The site on the type IV secretion system putative lipoprotein virB7 posed a problem of mixed chemistry. Its strands carried acidic and aromatic side chains, while its loops presented glycines, polar amides and hydrophobic groups. A binder had to fit this surface while compensating for the water it displaced from charged and polar atoms.

Target sequence: MKKIFLLAAVALVALSGCNAPKDGYELVWADEFEQDGAPNPENWTYELMRKGQVNNEEQEYVESLDNAWVEDGILHIKAIKDGDRITSARLISQGKQSWTYGRVEARLKVPAGLGVWPAFWMLPNKSQYGGWPRCGEIDIMEFVGYQPTTIHGTIHTGKYNHMIGTQKGTNTQVPTCTEDYHIYTLDWTPENITISVDGNAYFSFDNDGAGDPGTWPFDQPFYIIMNVAFGGGWGGAEGVDYNVLPAEMLVDWVRVYQKTAE

Starting binder, a 118-residue nanobody: QVQLVETGGGLVQAGGSLRLSCATSGFPLSLRIAGWYRQAPGKERELVASIDPDGGTYYADSVKGRFTISRDNAKNTISLEMNSLKPDDTAVYYCNIRVLRETEPLNWGQGTQVTVSS

In silico complex, binder last:
């Protein structure tokens, strides 16, 4: 139980966040969401975006505890309809927490409903290769409500991106993804990106070794993004049902591991 | 139910211009990635230009600076303005749509022939 408060044995709280090495990986950072209230500002920024700013999505992203807050060890990210206005949150770790290579994973539960589009993904912290898509994008988990049991993992690069239909990725079936927590994992090395759900890899993408950032821009630091979108080009591809709002993604923890020196 | 109909092809001299139009129906055009592809005899179909819901565009290197894709969501129309045409632009041109994040086109039109004489 990662949310146990230890009174006189404060050292045990620090140990509860430390995993034994797996495959030579050691925990280098985590947010266990232990402090109720706003998401920890040392880790997260509310990214502000107007309605339709990206992908013709129907929500705006705002800075409000109504749309993202921590309670009882869980981060809540919630899309809310108030009249014609839809608000949500997009939390980013840019400029605060970023990594090159490692195991990046989160235990989360996605919302159900026609129109929802929750995501757990990464962009470069400060791109060395220009703007999107050349800068790279790693989508560890995307879900759209019209595909209620399907989880997607995708990468985008200059050569492999959705503008030209060449992005690399696939999907897997997770029948309980809206009812229960699952662990969504990126394994990221100089040679390969692998995306898994509950330890089951379903997508693998190799570095071609050409030294071309147009096919492999993933040799630079990336930051984490977590958001709930509504509608838009993918979430709304089969229409929306406004009665599903409010809808929320629940995040138990986010953890990053890196290999120790051999 | 879903329909895509290309018009505007024809015979034109090198250096000339044509404007292709694609009338669409049966889906919300504003939410799709729209594209123009072409296929020359004996060659594979290739993407020429695309436009996303945000108005972002892509152009193949062979047409960049000469072709312009546009979309009119109110009229359900996708257009391709082709300037400074070359004989190598001779092909059947097809419009299509894709759902964002999907790799395969949902639907193709029947195509319109463009022939550029030298």

All structures and binding effects described here were computed, not measured. Numbering is sequential along each chain, rather than by an antibody scheme. Each variant was built on the best design so far, called the template, and all replacements were in the binder.

## Variant 1: R32K, G56N

Predicted binding strength for the R32K and G56N variant seemed about level with the template, which was kept. In CDR1, Lys32 lost the arginine's hydrogen bond to the backbone of target Ala237. In CDR2, Asn56 rested against target Met163, which glycine had only grazed. The effects may have cancelled, or both may have been small.

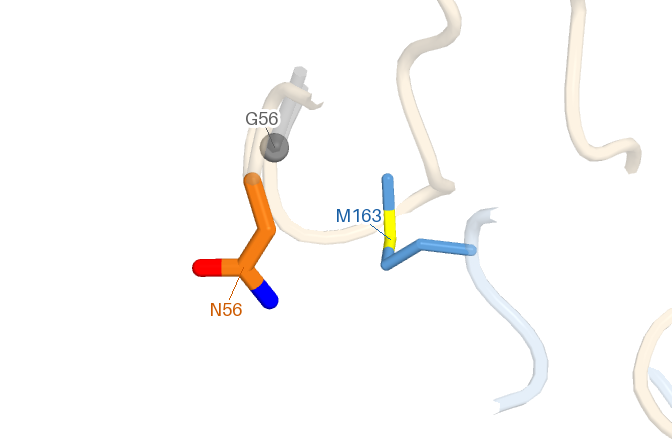
G56N beside target Met163, with the old side chain in gray, the new in orange and target residues in blue. Here and below, any dashes link polar atoms that lie close in one sampled model; the text follows the consensus of the predictions, so the two can differ.

## Variant 2: S30R, L100M

Carrying S30R and L100M, the binder was expected to attach about as firmly as before, and the template stayed. Arg30 hydrogen-bonded to target Asn56 through its own backbone. In CDR3, Met100 kept leucine's contacts with target Asn55, His162 and Gly233 but lost Trp117 and Trp234. Methionine appeared tolerable, at least in this pairing.

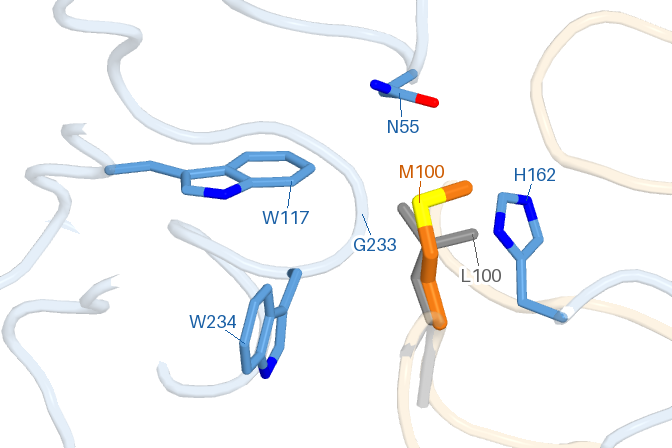
L100M among target Asn55, Trp117, His162, Gly233 and Trp234.

## Variant 3: L100V

The sequence containing L100V was predicted to bind more loosely than the template and was dropped. Leu100 had reached target Asn55, Trp117, His162, Gly233 and Trp234, whereas valine retained only Gly233. The shorter side chain probably left this aromatic pocket underfilled.

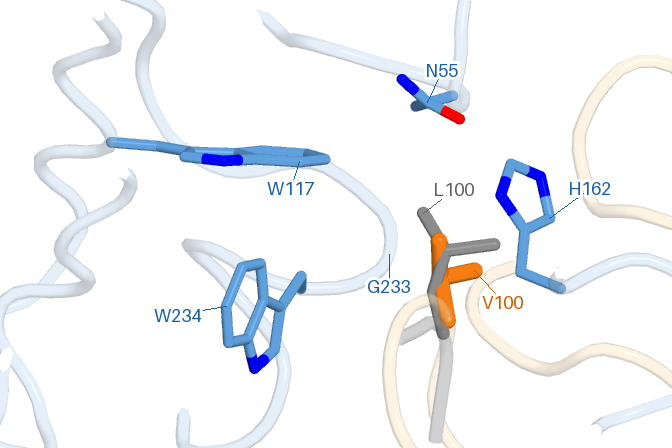
L100V with target Trp117, His162, Gly233 and Trp234.

## Variant 4: R98W, E102H

Computed binding for the R98W and E102H variant fell far below that of the template, which was retained. In CDR3, Arg98 had hydrogen-bonded to the backbone of target His162 and Met163, while Glu102 had only skimmed the surface. The variant could not be placed reliably, so its contacts were unknown. Losing the arginine was a plausible cause, though the pair did not isolate it.

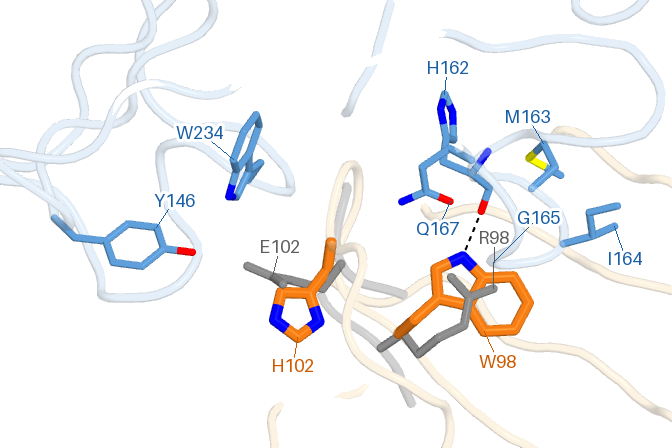
R98W and E102H with target Tyr146, His162, Met163, Gln167 and Trp234.

## Variant 5: L100F

With L100F, the binder was predicted to attach much less firmly, so leucine stayed. Phenylalanine touched the same target residues as leucine, including Trp117 and Trp234, although neighboring binder Val99 lost contact with target Ala237. The contacts did not explain so large a drop. The rigid ring may have fitted the pocket poorly.

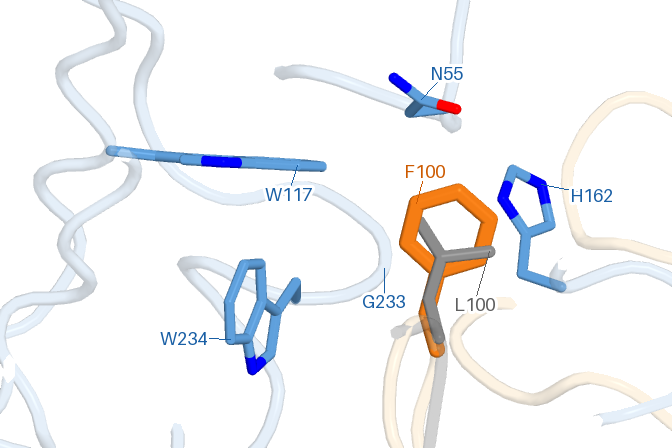
L100F among target Asn55, Trp117, His162 and Trp234.

## Variant 6: R32K, D54E

The sequence containing R32K and D54E bound more loosely in the prediction and was set aside. Lys32 again lacked the bond to target Ala237. In CDR2, Glu54 preserved aspartate's contact with target Val54 and its hydrogen bonds to the Asn55 and Asn56 backbone, and added packing against Asn55. Since R32K had been tolerated in variant 1, the longer acid was suspect, but its contacts showed no defect.

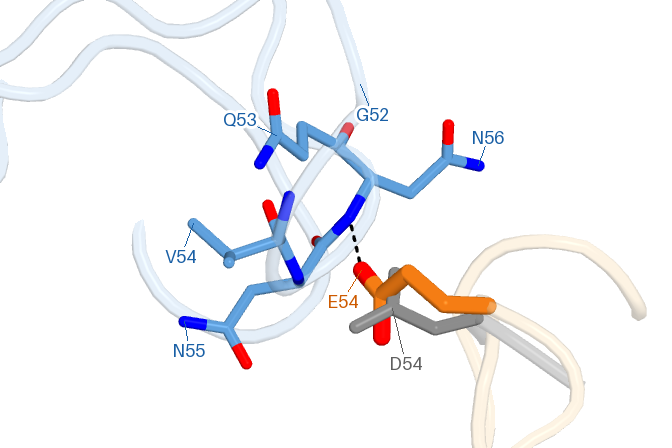
D54E beside the target loop from Gly52 to Asn56.

## Variant 7: R101M

Modelled binding strength for R101M seemed lower than for the template, so arginine stayed. In CDR3, Arg101 had formed salt bridges with target Glu137 and Glu142 and a hydrogen bond to His162. Methionine lay against target Thr154, His156, His162 and Trp234 and kept the main-chain bond to Gln167. Neutral packing apparently could not replace a positive charge beside these acids.

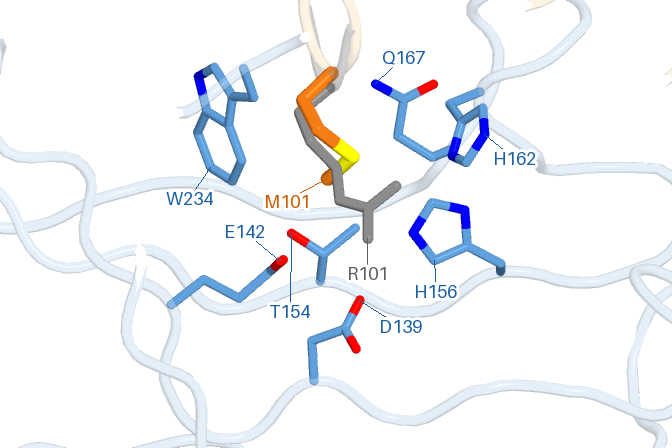
R101M with target Glu142, Thr154, His156, His162 and Trp234.

## Variant 8: L31E, D52L

Carrying L31E and D52L, the binder was expected to hold less firmly, and neither was adopted. Leu31 had covered target Asn56, Gly232 and Gly233; glutamate instead hydrogen-bonded to Asn56 and the Gly233 backbone. Leu52 added target His162 to aspartate's contact with Met163, while binder Asp54 lost target Val54. Stripping water from Glu31 may have been costly, but either replacement could have been responsible.

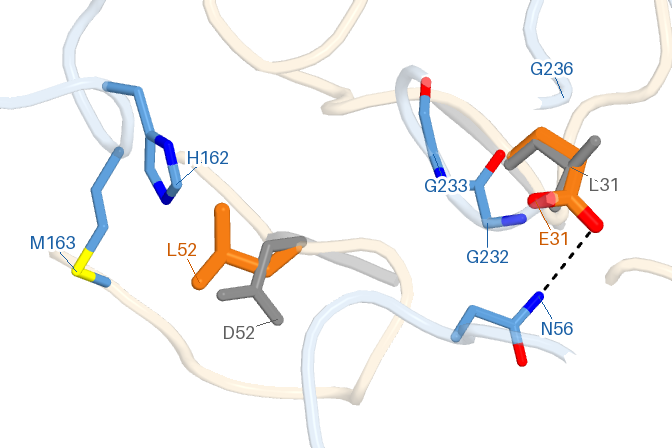
L31E and D52L with target Asn56, His162, Met163, Gly232 and Gly233.

## Variant 9: D52L, Y58K

The sequence containing D52L and Y58K was computed to bind far more loosely and was discarded. Both CDR2 positions kept their target partners, Met163 for position 52 and Met163 and Ile164 for position 58. Elsewhere, binder Leu31, Ile33 and Asp54 each lost some packing. A charge beside the hydrophobic patch, a loop disturbed by Leu52, or both might have accounted for this.

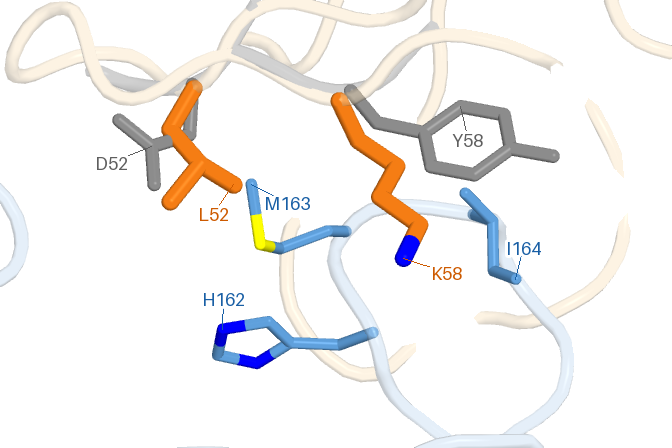
Y58K and D52L beside target His162, Met163 and Ile164.

## Variant 10: L31Q

Predicted affinity for L31Q was lower than for the template, which stood. Glutamine stayed against target Gly232 and Gly233 and hydrogen-bonded to the Gly233 backbone, but lost leucine's contact with Asn56. Together with variant 8, this suggested that a hydrophobic cover suited these glycines better than a polar partner.

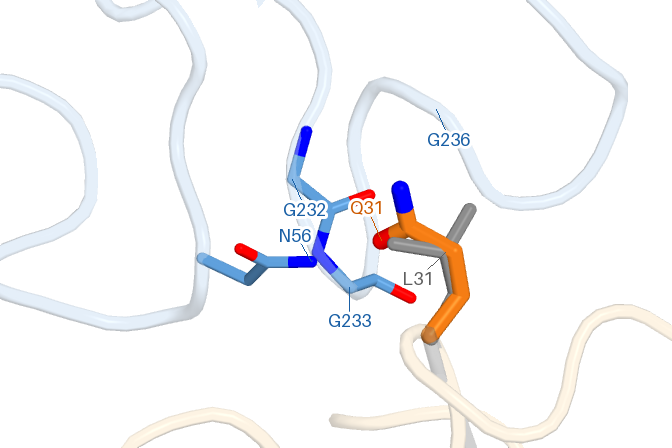
L31Q with target Asn56, Gly232, Gly233 and Gly236.

## Variant 11: S30N, V99K

With S30N and V99K, the binder was predicted to attach with roughly equal firmness, leaving the template unchanged. The Asn30 backbone bonded to target Asn56, which serine had scarcely reached. Lys99 kept valine's contact with target Ala237 and added a salt bridge to Glu238. These links brought no evident benefit, perhaps because water competed for them.

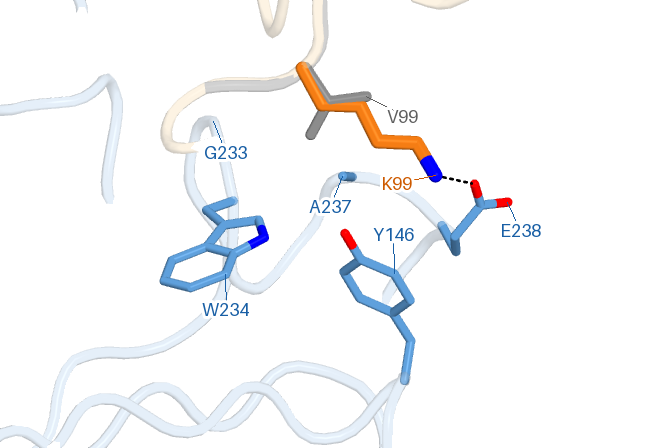
V99K near target Trp234, Ala237 and Glu238.

## Variant 12: S50L

The sequence containing S50L bound more tightly in the prediction and became the template. In CDR2, Ser50 had hydrogen-bonded to the backbone of target Met163; leucine instead settled against Met163 and Ile164. Burying this hydrophobic patch probably outweighed both the lost bond and the packing given up by binder Ile33 and Thr103.

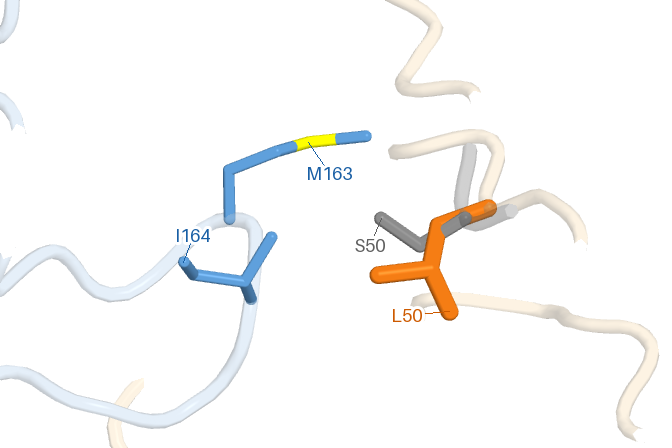
S50L beside target Met163 and Ile164.

## Variant 13: L31T, L100M

Computed binding strength for L31T with L100M seemed lower than for the new template, and the pair was dropped. Thr31 kept target Gly233 but lost Asn56 and Gly232, while Met100 lost target Trp117. Earlier results pointed toward the small, polar threonine as the cause, without proving it.

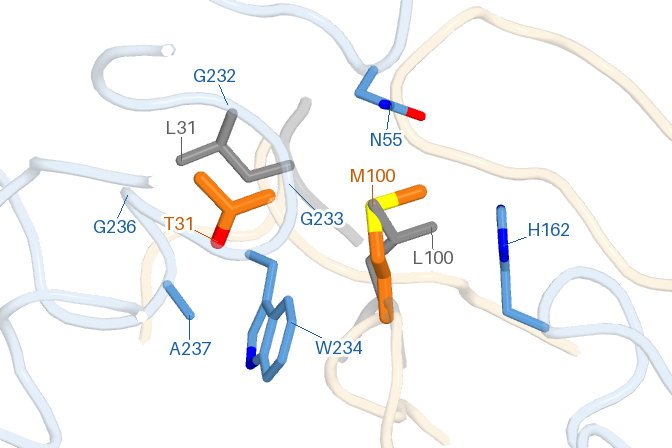
L100M and L31T with target Asn55, His162, Gly232, Gly233 and Trp234.

## Variant 14: L100M, T103Y

Carrying L100M and T103Y, the binder was expected to attach more firmly, and both entered the template. Thr103 had rested on target Gly165; tyrosine lay along Gln167 and hydrogen-bonded to the backbone of Gln167 and Gly169. This time Met100 kept all of leucine's partners, and binder Arg32 and Ile33 regained contacts. Tyrosine's longer reach was the likelier source of the gain, although it was never tested alone.

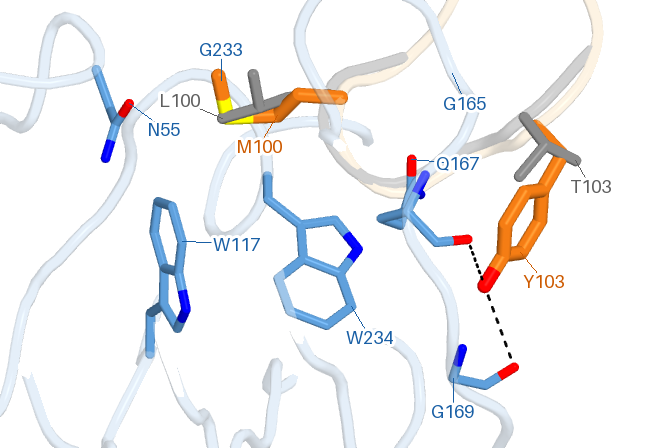
L100M and T103Y with target Trp117, Gly165, Gln167, Gly169 and Trp234.

## Variant 15: P53I, G56N

The sequence containing P53I and G56N was predicted to bind more tightly and was carried forward. Pro53 had merely brushed target Asn55 and Asn56, whereas isoleucine fitted against both and against Gly233. Asn56 of the binder, like the glycine before it, hardly met target Met163. Binder Leu50 and Asp52 lost packing with that methionine, and Asp54 lost its bond to target Asn56. The isoleucine plausibly outweighed these losses, though a contribution from G56N remained possible.

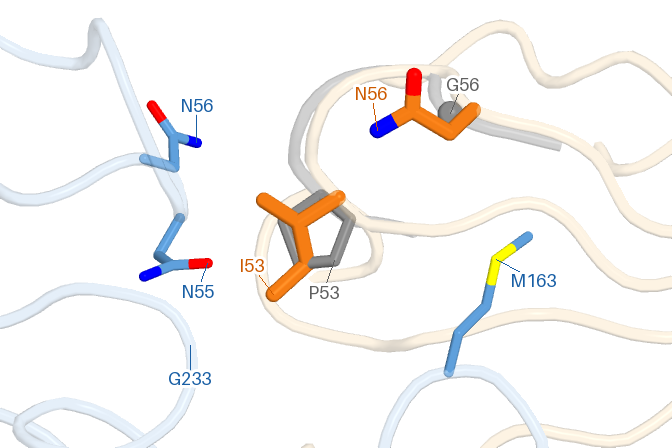
P53I and G56N with target Asn55, Asn56, Met163 and Gly233.

## Variant 16: R98E

Predicted binding for R98E was far weaker than for the template, so arginine was kept. No dependable bound arrangement emerged. Glutamate could not donate arginine's hydrogen bonds to the backbone of target His162 and Met163, and its negative charge probably suited the carbonyl oxygens there poorly.

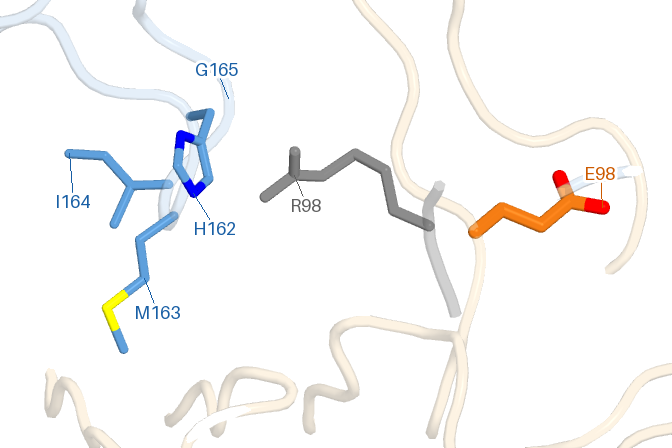
R98E laid onto the template's pose, beside target His162, Met163, Ile164 and Gly165.

## The resulting design

The best design was variant 15, which combined S50L, P53I, G56N, L100M and T103Y. It was predicted to bind far better than the starting nanobody, with a confidently modelled interface.

Final sequence: QVQLVETGGGLVQAGGSLRLSCATSGFPLSLRIAGWYRQAPGKERELVALIDIDGNTYYADSVKGRFTISRDNAKNTISLEMNSLKPDDTAVYYCNIRVMREYEPLNWGQGTQVTVSS

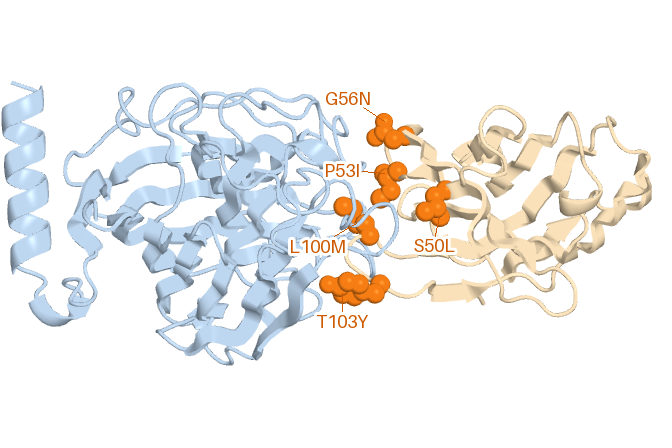
The whole final complex, with the target pale blue, the binder pale orange and side chains that differ from the start as orange spheres.

## What the target favored

The predictions favored a CDR3 anchored by Arg98 against the target's His162 and Met163 backbone and by Arg101 against its Glu137 and Glu142. Between them, binder position 100 needed a medium-sized hydrophobic side chain, leucine or methionine, for the aromatic pocket. Around this core, the favored binder placed Leu31 over target Gly232 and Gly233, and Leu50 and Tyr58 at the hydrophobic patch around target Ile164. Binder Ile53 and Tyr103, each introduced as part of a pair, added packing and bonds to the target backbone, respectively.

The predictions argued against an acid at binder position 98, loss of charge at 101, valine or phenylalanine at 100, and polar side chains at 31. R98W, D52L, D54E and Y58K also warranted caution, though each was seen only in combination. Extra hydrogen bonds or salt bridges did not by themselves ensure tighter predicted binding.